Designing a nanobody against a halobacterial ZPR1-type zinc finger protein

The target is a zinc finger ZPR1-type domain-containing protein from Halobacteria, or possibly one domain of it: MSCSACDSPTIEFVVPEEYREYAPETVTVVSVCTRCLRLEAAEGSDSGTDSDPDPDPEPDPDFSRIGDGFPTRSSRAIPLALAIDRCSSLATNREAIETLLRAVERAGADPLLAIDRLVDDPGVDPSIDLERRRHQLEQLLY

The starting binder is a nanobody, numbered sequentially along its chain: DVQLQASGGGSVQAGGSLRLSCVASQNISEDTLMGWYRQVPGSQRERVALIEDDGTAYAGSVEGRFTISRDNAKNSIYLQMNNLKPEDSAVYYCRALYDGSYWGQGTQVTVSS

The predicted pose of the binder on its target:
Amino acid sequence: MSCSACDSPTIEFVVPEEYREYAPETVTVVSVCTRCLRLEAAEGSDSGTDSDPDPDPEPDPDFSRIGDGFPTRSSRAIPLALAIDRCSSLATNREAIETLLRAVERAGADPLLAIDRLVDDPGVDPSIDLERRRHQLEQLLY
Amino acid sequence: DVQLQASGGGSVQAGGSLRLSCVASQNISEDTLMGWYRQVPGSQRERVALIEDDGTAYAGSVEGRFTISRDNAKNSIYLQMNNLKPEDSAVYYCRALYDGSYWGQGTQVTVSS
């Protein structure tokens, strides 16, 4: 699985029902690029032709592959990933971003601190100007 | 440091229109987040409209009646306010988000019934 924009590895995960409206195309499964943080609707490429109709659930997604600053628990990581993707337009997505960042906070993480660590991580090259967006989010929401 | 100058307020009867203007002291880029807020004495400032690049958003109470727009050549944003209601009476402030948050001085809008 690789990012359509930068060909870096991606992480697939299931979007919980409570956040599904924030997923691209409102799909159930999305991918996040480990380098540029772009979200894309994921079309499962599982081995559906496998004769074993009872596959084990896929393991929990490993968000540590993005970097040490990114939350590893899905309850924190998923809303943060969705919020970062929505930062492509703060005017259009303000309410969604606020809801998602509050979800990260309720799950016990500091979303602006996580973003700061991503901005400083040389292994992460966001498709948006995440440093500028981080400052704008602080002023707009806090 | 960015300076914002808001103007265009005034008194109108319900159903009337006003157009607010806000001029920035520096060039504003298409990806600069700007907006209009309003405040009634004793209340917190309420977000009315936002504009950024190719996106806009409105408070539900003004959607369909107010239009935010931008003219980058004049370093300005505008708020066209149609079908004004007494509930729209407030001091209106423009705001720009660059590397910090900058506010214009308010312009009073008064709508009489």

All structures and binding effects here are computed rather than measured.

If the Leu97Ile variant were built, would it be expected to beat the starting binder? Most likely, and by a wide margin. In CDR3, leucine rests against the target's Gln139. Isoleucine adds packing with target Gln136 and Leu140 and a backbone hydrogen bond to Gln136, while binder Tyr98 gains packing and a hydrogen bond with target Arg132. Branching nearer the backbone may seat the loop better along this helix. This variant becomes the incumbent, the design to beat.

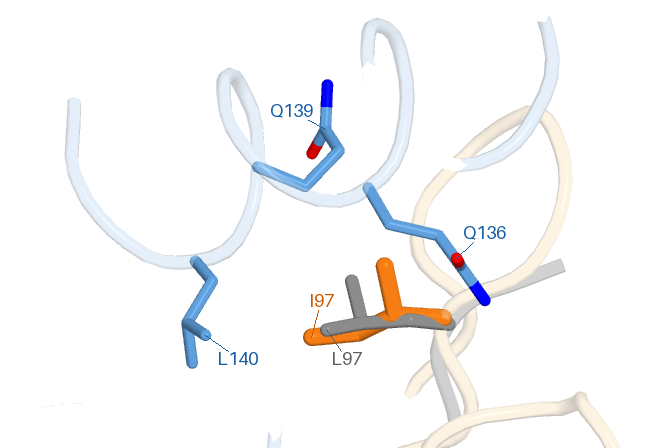
Leu97Ile beside target Gln136, Gln139 and Leu140, with the old side chain gray, the new one orange and target residues blue. The close-ups each come from a single predicted structure, whose polar contacts are dashed; the text follows the consensus of the predictions, so the two can differ.

Would Leu33Asp + Ser101Ile be a gain or a loss for predicted binding? A large loss. Leu33 in CDR1 had nestled against target Leu90, Ala91 and Leu140, and Ser101 in CDR3 against target Gln139, but the variant finds no reliable pose. A charge on that hydrophobic patch is a plausible cause, though neither substitution is tested alone.

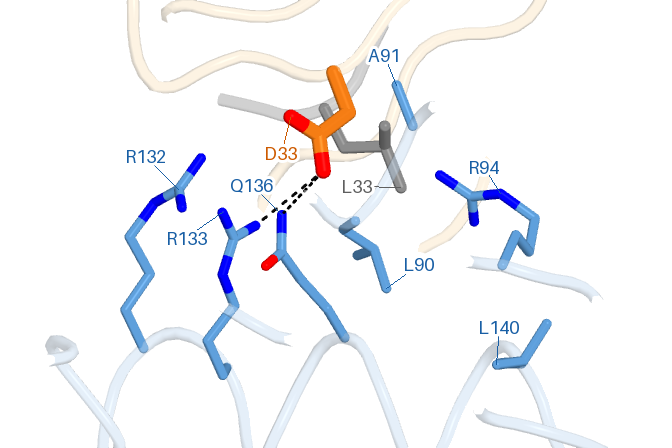
Leu33Asp with target Leu90, Ala91, Arg94, Arg132, Arg133, Gln136 and Leu140.

Does Ala57Val outperform the incumbent in modelled binding? No, it underperforms badly. This CDR2 residue goes from grazing target Ala91 to pressing against it, and binder Glu52 gains contact with target Ser89, but binder Leu33 loses target Leu90. The extra bulk may push a more valuable contact out of place.

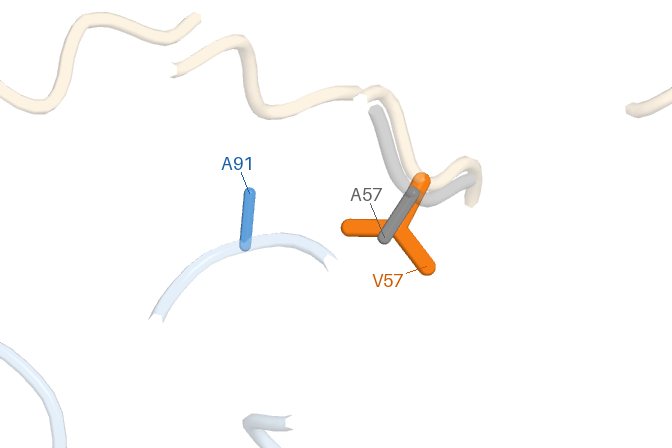
Ala57Val beside target Ala91.

Is Glu52Pro + Gly55Asp predicted to promote or disrupt association with the target? To disrupt it severely. In CDR2, Glu52 had hydrogen-bonded to the backbone of target Leu90 and formed a salt bridge with target Arg133, while Gly55 skimmed target Ala91 and Thr92. No convincing pose remains. Proline can make neither of glutamate's bonds and restricts the backbone, but the pairing leaves the cause uncertain.

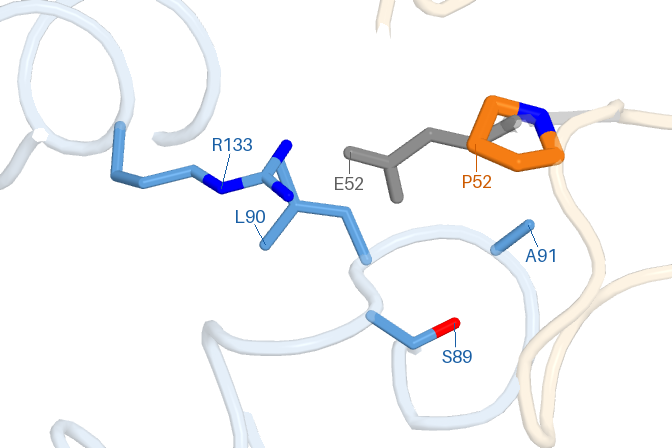
Glu52Pro laid onto the earlier pose, with target Ser89, Leu90, Ala91 and Arg133.

Is Leu33Gly expected to bind less or more avidly than the incumbent? Less avidly. The side chain that met target Leu90, Ala91 and Leu140 is gone, and the binder adopts a different pose, with Gly33 making a backbone-to-backbone hydrogen bond to target Gly108. Leucine apparently helps anchor the original arrangement.

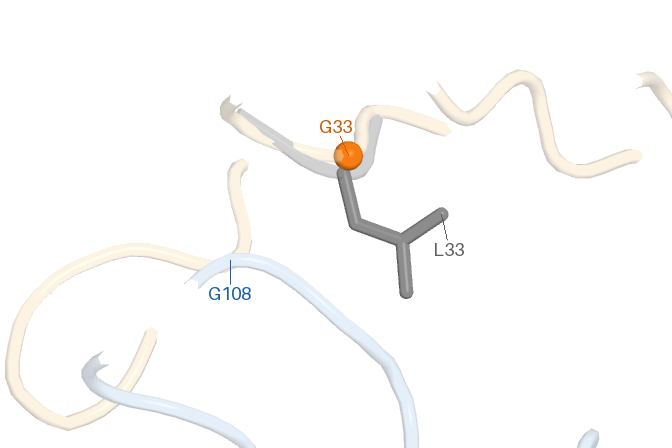
Leu33Gly with target Gly108, the old binder laid onto the new pose.

Would a Leu33Met + Gly100Leu variant be expected to beat the incumbent? Probably not; it would fall far short. Methionine keeps leucine's three partners, and CDR3 position 100 still only brushes target Gln139. Binder Ser101 trades packing for hydrogen bonds with Gln139, and binder Tyr98 loses its hold on target Arg132. That loss may matter, but cannot be assigned to either substitution.

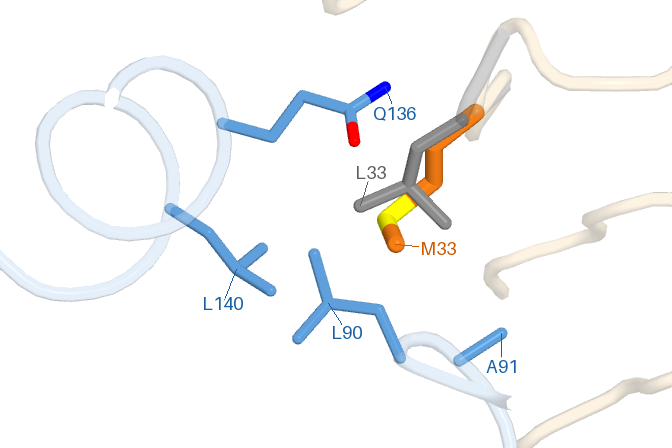
Leu33Met with target Leu90, Ala91, Gln136 and Leu140.

Is Asp31Glu a predicted gain or loss? Neither one. In CDR1, glutamate keeps the packing and salt bridge with target Arg132 and the backbone hydrogen bond to target Gln136. It also escapes aspartate's closeness to the like-charged target Asp129, to no evident benefit, so Asp31 stays.

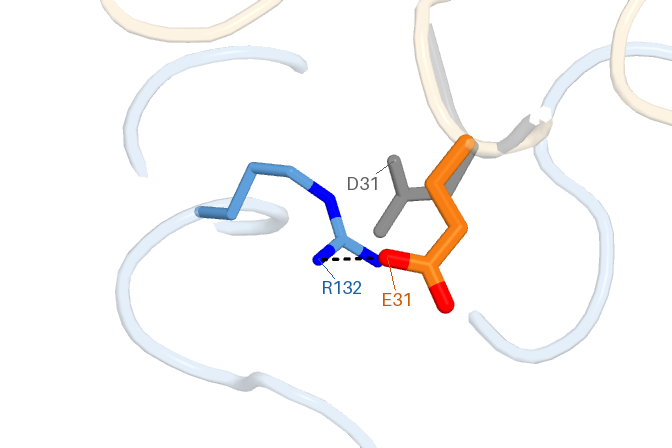
Asp31Glu beside target Arg132.

Does Gly100Ala outperform the incumbent in computed binding? No, they perform alike. Either residue only grazes target Gln139. Binder Asp99 gains contact with target His135, and binder Ser101 hydrogen-bonds to Gln139. However, binder Asp31 and Tyr98 lose their hydrogen bonds to target Gln136 and Arg132, and binder Ile97 leaves target Leu140. These shifts may cancel out, and glycine is kept.

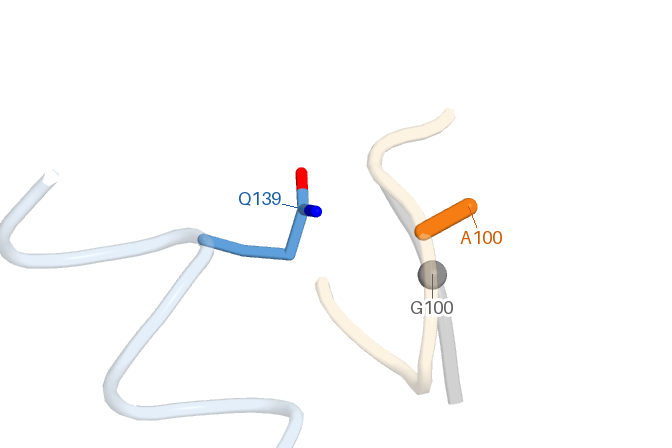
Gly100Ala beside target Gln139.

Is Glu52Ala predicted to promote or disrupt association? To disrupt it. Alanine gives up the bonds to the target's Leu90 backbone and Arg133, leaving a faint touch on target Ala91. Binder Asp31 picks up a salt bridge with Arg133, which seems not to replace a carboxylate that ties together a target loop and helix.

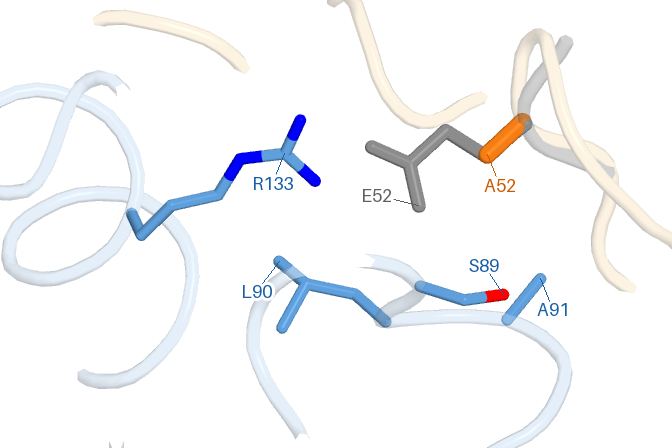
Glu52Ala with target Ser89, Leu90, Ala91 and Arg133.

Is Asp31Tyr expected to bind less or more avidly than the incumbent? About equally. Tyrosine still lies against target Arg132, but loses the salt bridge and the backbone hydrogen bond to target Gln136, along with the repulsion from target Asp129. Charge appears optional here, and the incumbent stands.

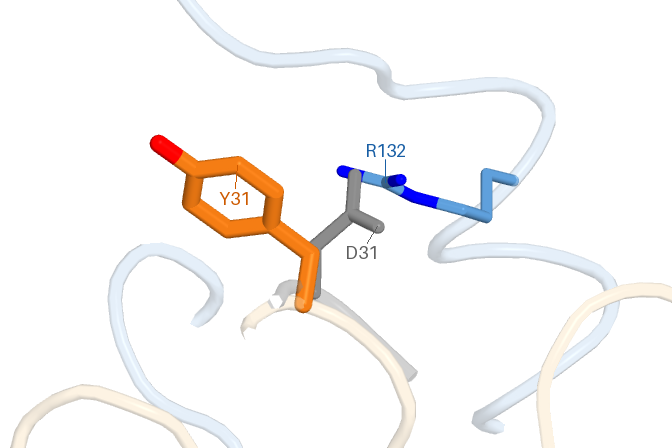
Asp31Tyr beside target Arg132.

If built, would Tyr98Ile be expected to beat the incumbent? Probably not; it would fall short. This CDR3 tyrosine leans on target Arg132 and hydrogen-bonds to it, whereas isoleucine hardly reaches Arg132 or target Gln136. A purely aliphatic side chain seems a poor partner for the arginine's charged tip.

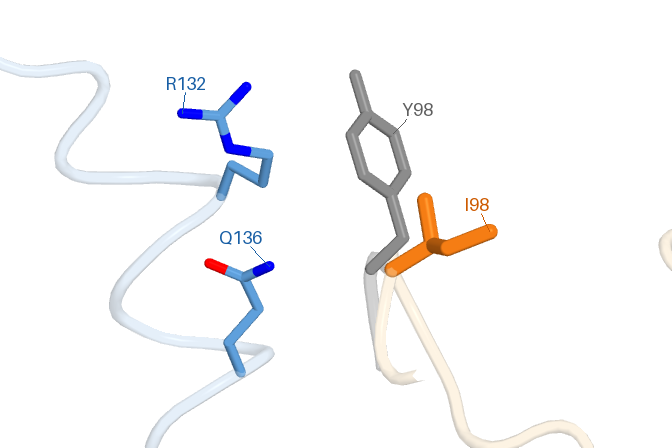
Tyr98Ile with target Arg132 and Gln136.

Would Glu52Trp be a gain or a loss for modelled binding? A large loss. No dependable pose is found. Tryptophan lacks the carboxylate that engaged the target's Leu90 backbone and Arg133, and its bulk may explain why it fares worse than alanine.

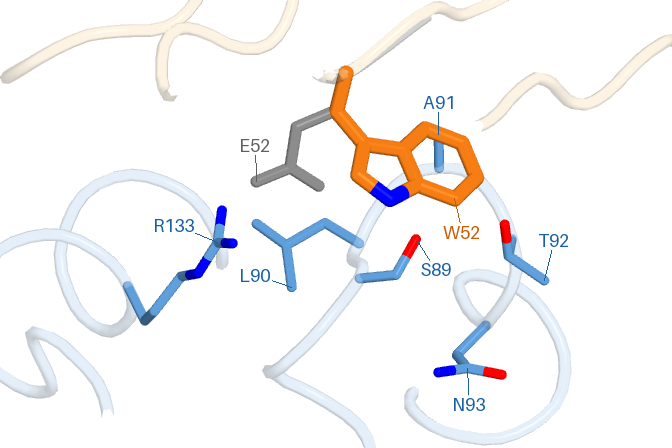
Glu52Trp laid onto the earlier pose, with target Ser89, Leu90, Ala91, Thr92, Asn93 and Arg133.

Does Asp99Tyr outperform the incumbent in predicted binding? Yes, it does. In CDR3, aspartate scarcely meets target His135, while tyrosine spreads across target Glu131, Arg132 and His135. Binder Tyr98 loses its hydrogen bond to Arg132, but the broad ring contact apparently outweighs that. This variant is the new incumbent.

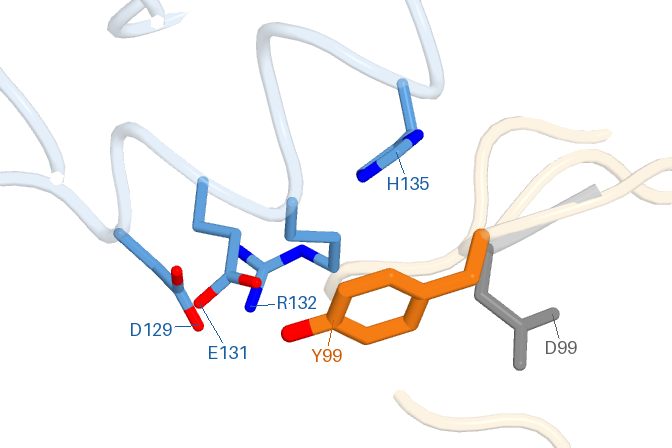
Asp99Tyr with target Asp129, Glu131, Arg132 and His135.

Is Arg95Lys + Gly100Asn predicted to promote or disrupt association? To disrupt it. Arg95 in CDR3 hydrogen-bonds to the backbone of target Gln139, which the shorter lysine only skims. Asn100 makes no steady contact where glycine had a faint one with Gln139. The lost bond is a reasonable suspect, though the two effects are not separated.

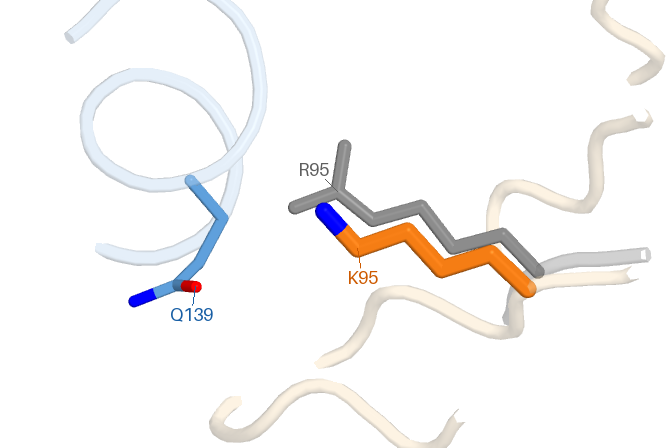
Arg95Lys beside target Gln139.

Is Tyr98Ile + Tyr99Val expected to bind less or more avidly than the incumbent? Far less avidly. Ile98 gives up close packing with target Arg132 for glancing contacts with it and with target His135 and Gln136. Val99 keeps His135 but loses target Glu131 and Arg132. Removing both rings probably leaves too little of CDR3 against this end of the helix.

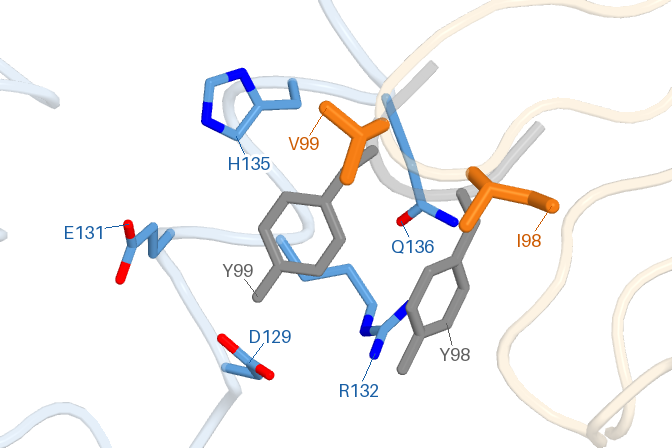
Tyr98Ile + Tyr99Val with target Asp129, Glu131, Arg132, His135 and Gln136.

Would a Gly55Asp + Tyr98Asp variant be expected to beat the incumbent? Most likely, yes. Where glycine skimmed target Ala91 and Thr92, Asp55 hydrogen-bonds to target Ser89. Asp98 replaces packing against target Arg132 with a salt bridge, which isoleucine could not offer. Binder Ser29 and Thr32 gain hydrogen bonds to that arginine, while binder Asp31 stops packing against it. The credit cannot be divided, and both substitutions enter the incumbent. Asp55's presence here suggests that proline drove the earlier Glu52Pro + Gly55Asp loss.

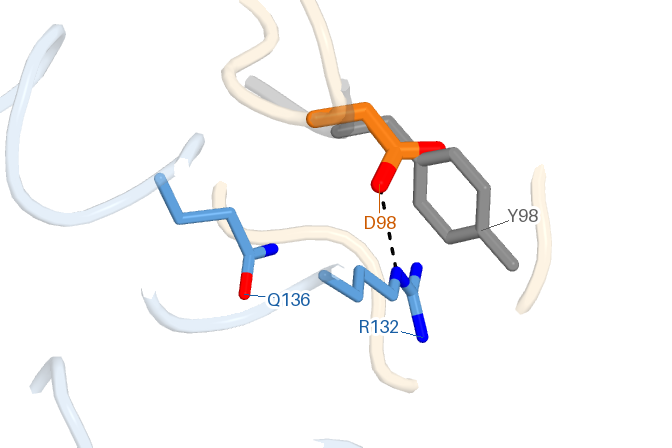
Tyr98Asp with target Arg132 and Gln136.

Is Leu33Met + Asp55Glu a predicted gain or loss? A loss. Methionine again meets target Leu90, Ala91 and Leu140, and glutamate keeps the hydrogen bond to target Ser89 while adding one to target Thr92. The contacts do not explain the decline, although longer side chains may cost more to hold still.

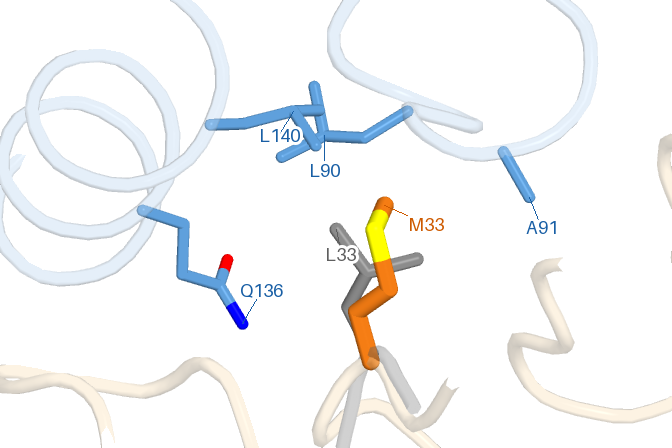
Leu33Met with target Leu90, Ala91, Gln136 and Leu140.

Does Thr32Ile outperform the incumbent in modelled binding? No, they perform alike. This CDR1 residue exchanges its hydrogen bond to target Arg132 for light contact with Arg132 and target Gln136. The arginine's other partners may make that bond dispensable, and threonine stays.

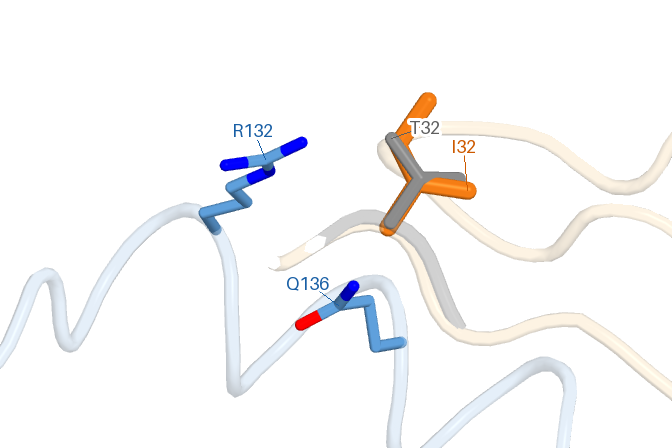
Thr32Ile with target Arg132 and Gln136.

The best design overall carries Gly55Asp + Leu97Ile + Tyr98Asp + Asp99Tyr. It has a confidently modelled interface and is predicted to bind far better than the starting nanobody: DVQLQASGGGSVQAGGSLRLSCVASQNISEDTLMGWYRQVPGSQRERVALIEDDDTAYAGSVEGRFTISRDNAKNSIYLQMNNLKPEDSAVYYCRAIDYGSYWGQGTQVTVSS

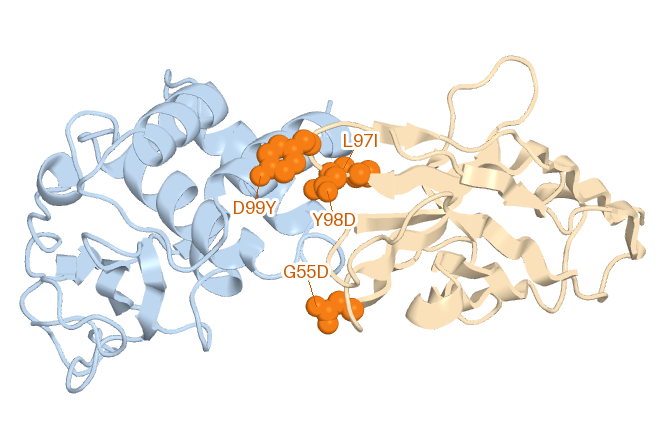
The final complex, with the target pale blue, the binder pale orange and side chains that differ from the start as orange spheres.

The predictions favor a binder that holds both the target's Ser89 to Thr92 loop and its helix from Glu131 to Leu140. On the loop side, they favor leucine at binder position 33 for the hydrophobic patch, glutamate at 52 for the loop backbone and target Arg133, and a small residue at 57. Along the helix, they favor isoleucine at 97 against target Gln136, Gln139 and Leu140, a broad aromatic ring at 99, and a side chain at 98 that can engage target Arg132. Aspartates at 98 and 55 are supported as a pair, and Arg95 is worth keeping on the evidence of a paired change. Binder positions 31 and 32 look tolerant, and 100 accepts alanine.

The predictions argue against stripping the side chain from 33, losing the carboxylate at 52, adding bulk at 57 or placing isoleucine at 98. Aspartate or methionine at 33, valine at 99 and larger residues at 100 also warrant caution, though each appears only alongside another substitution.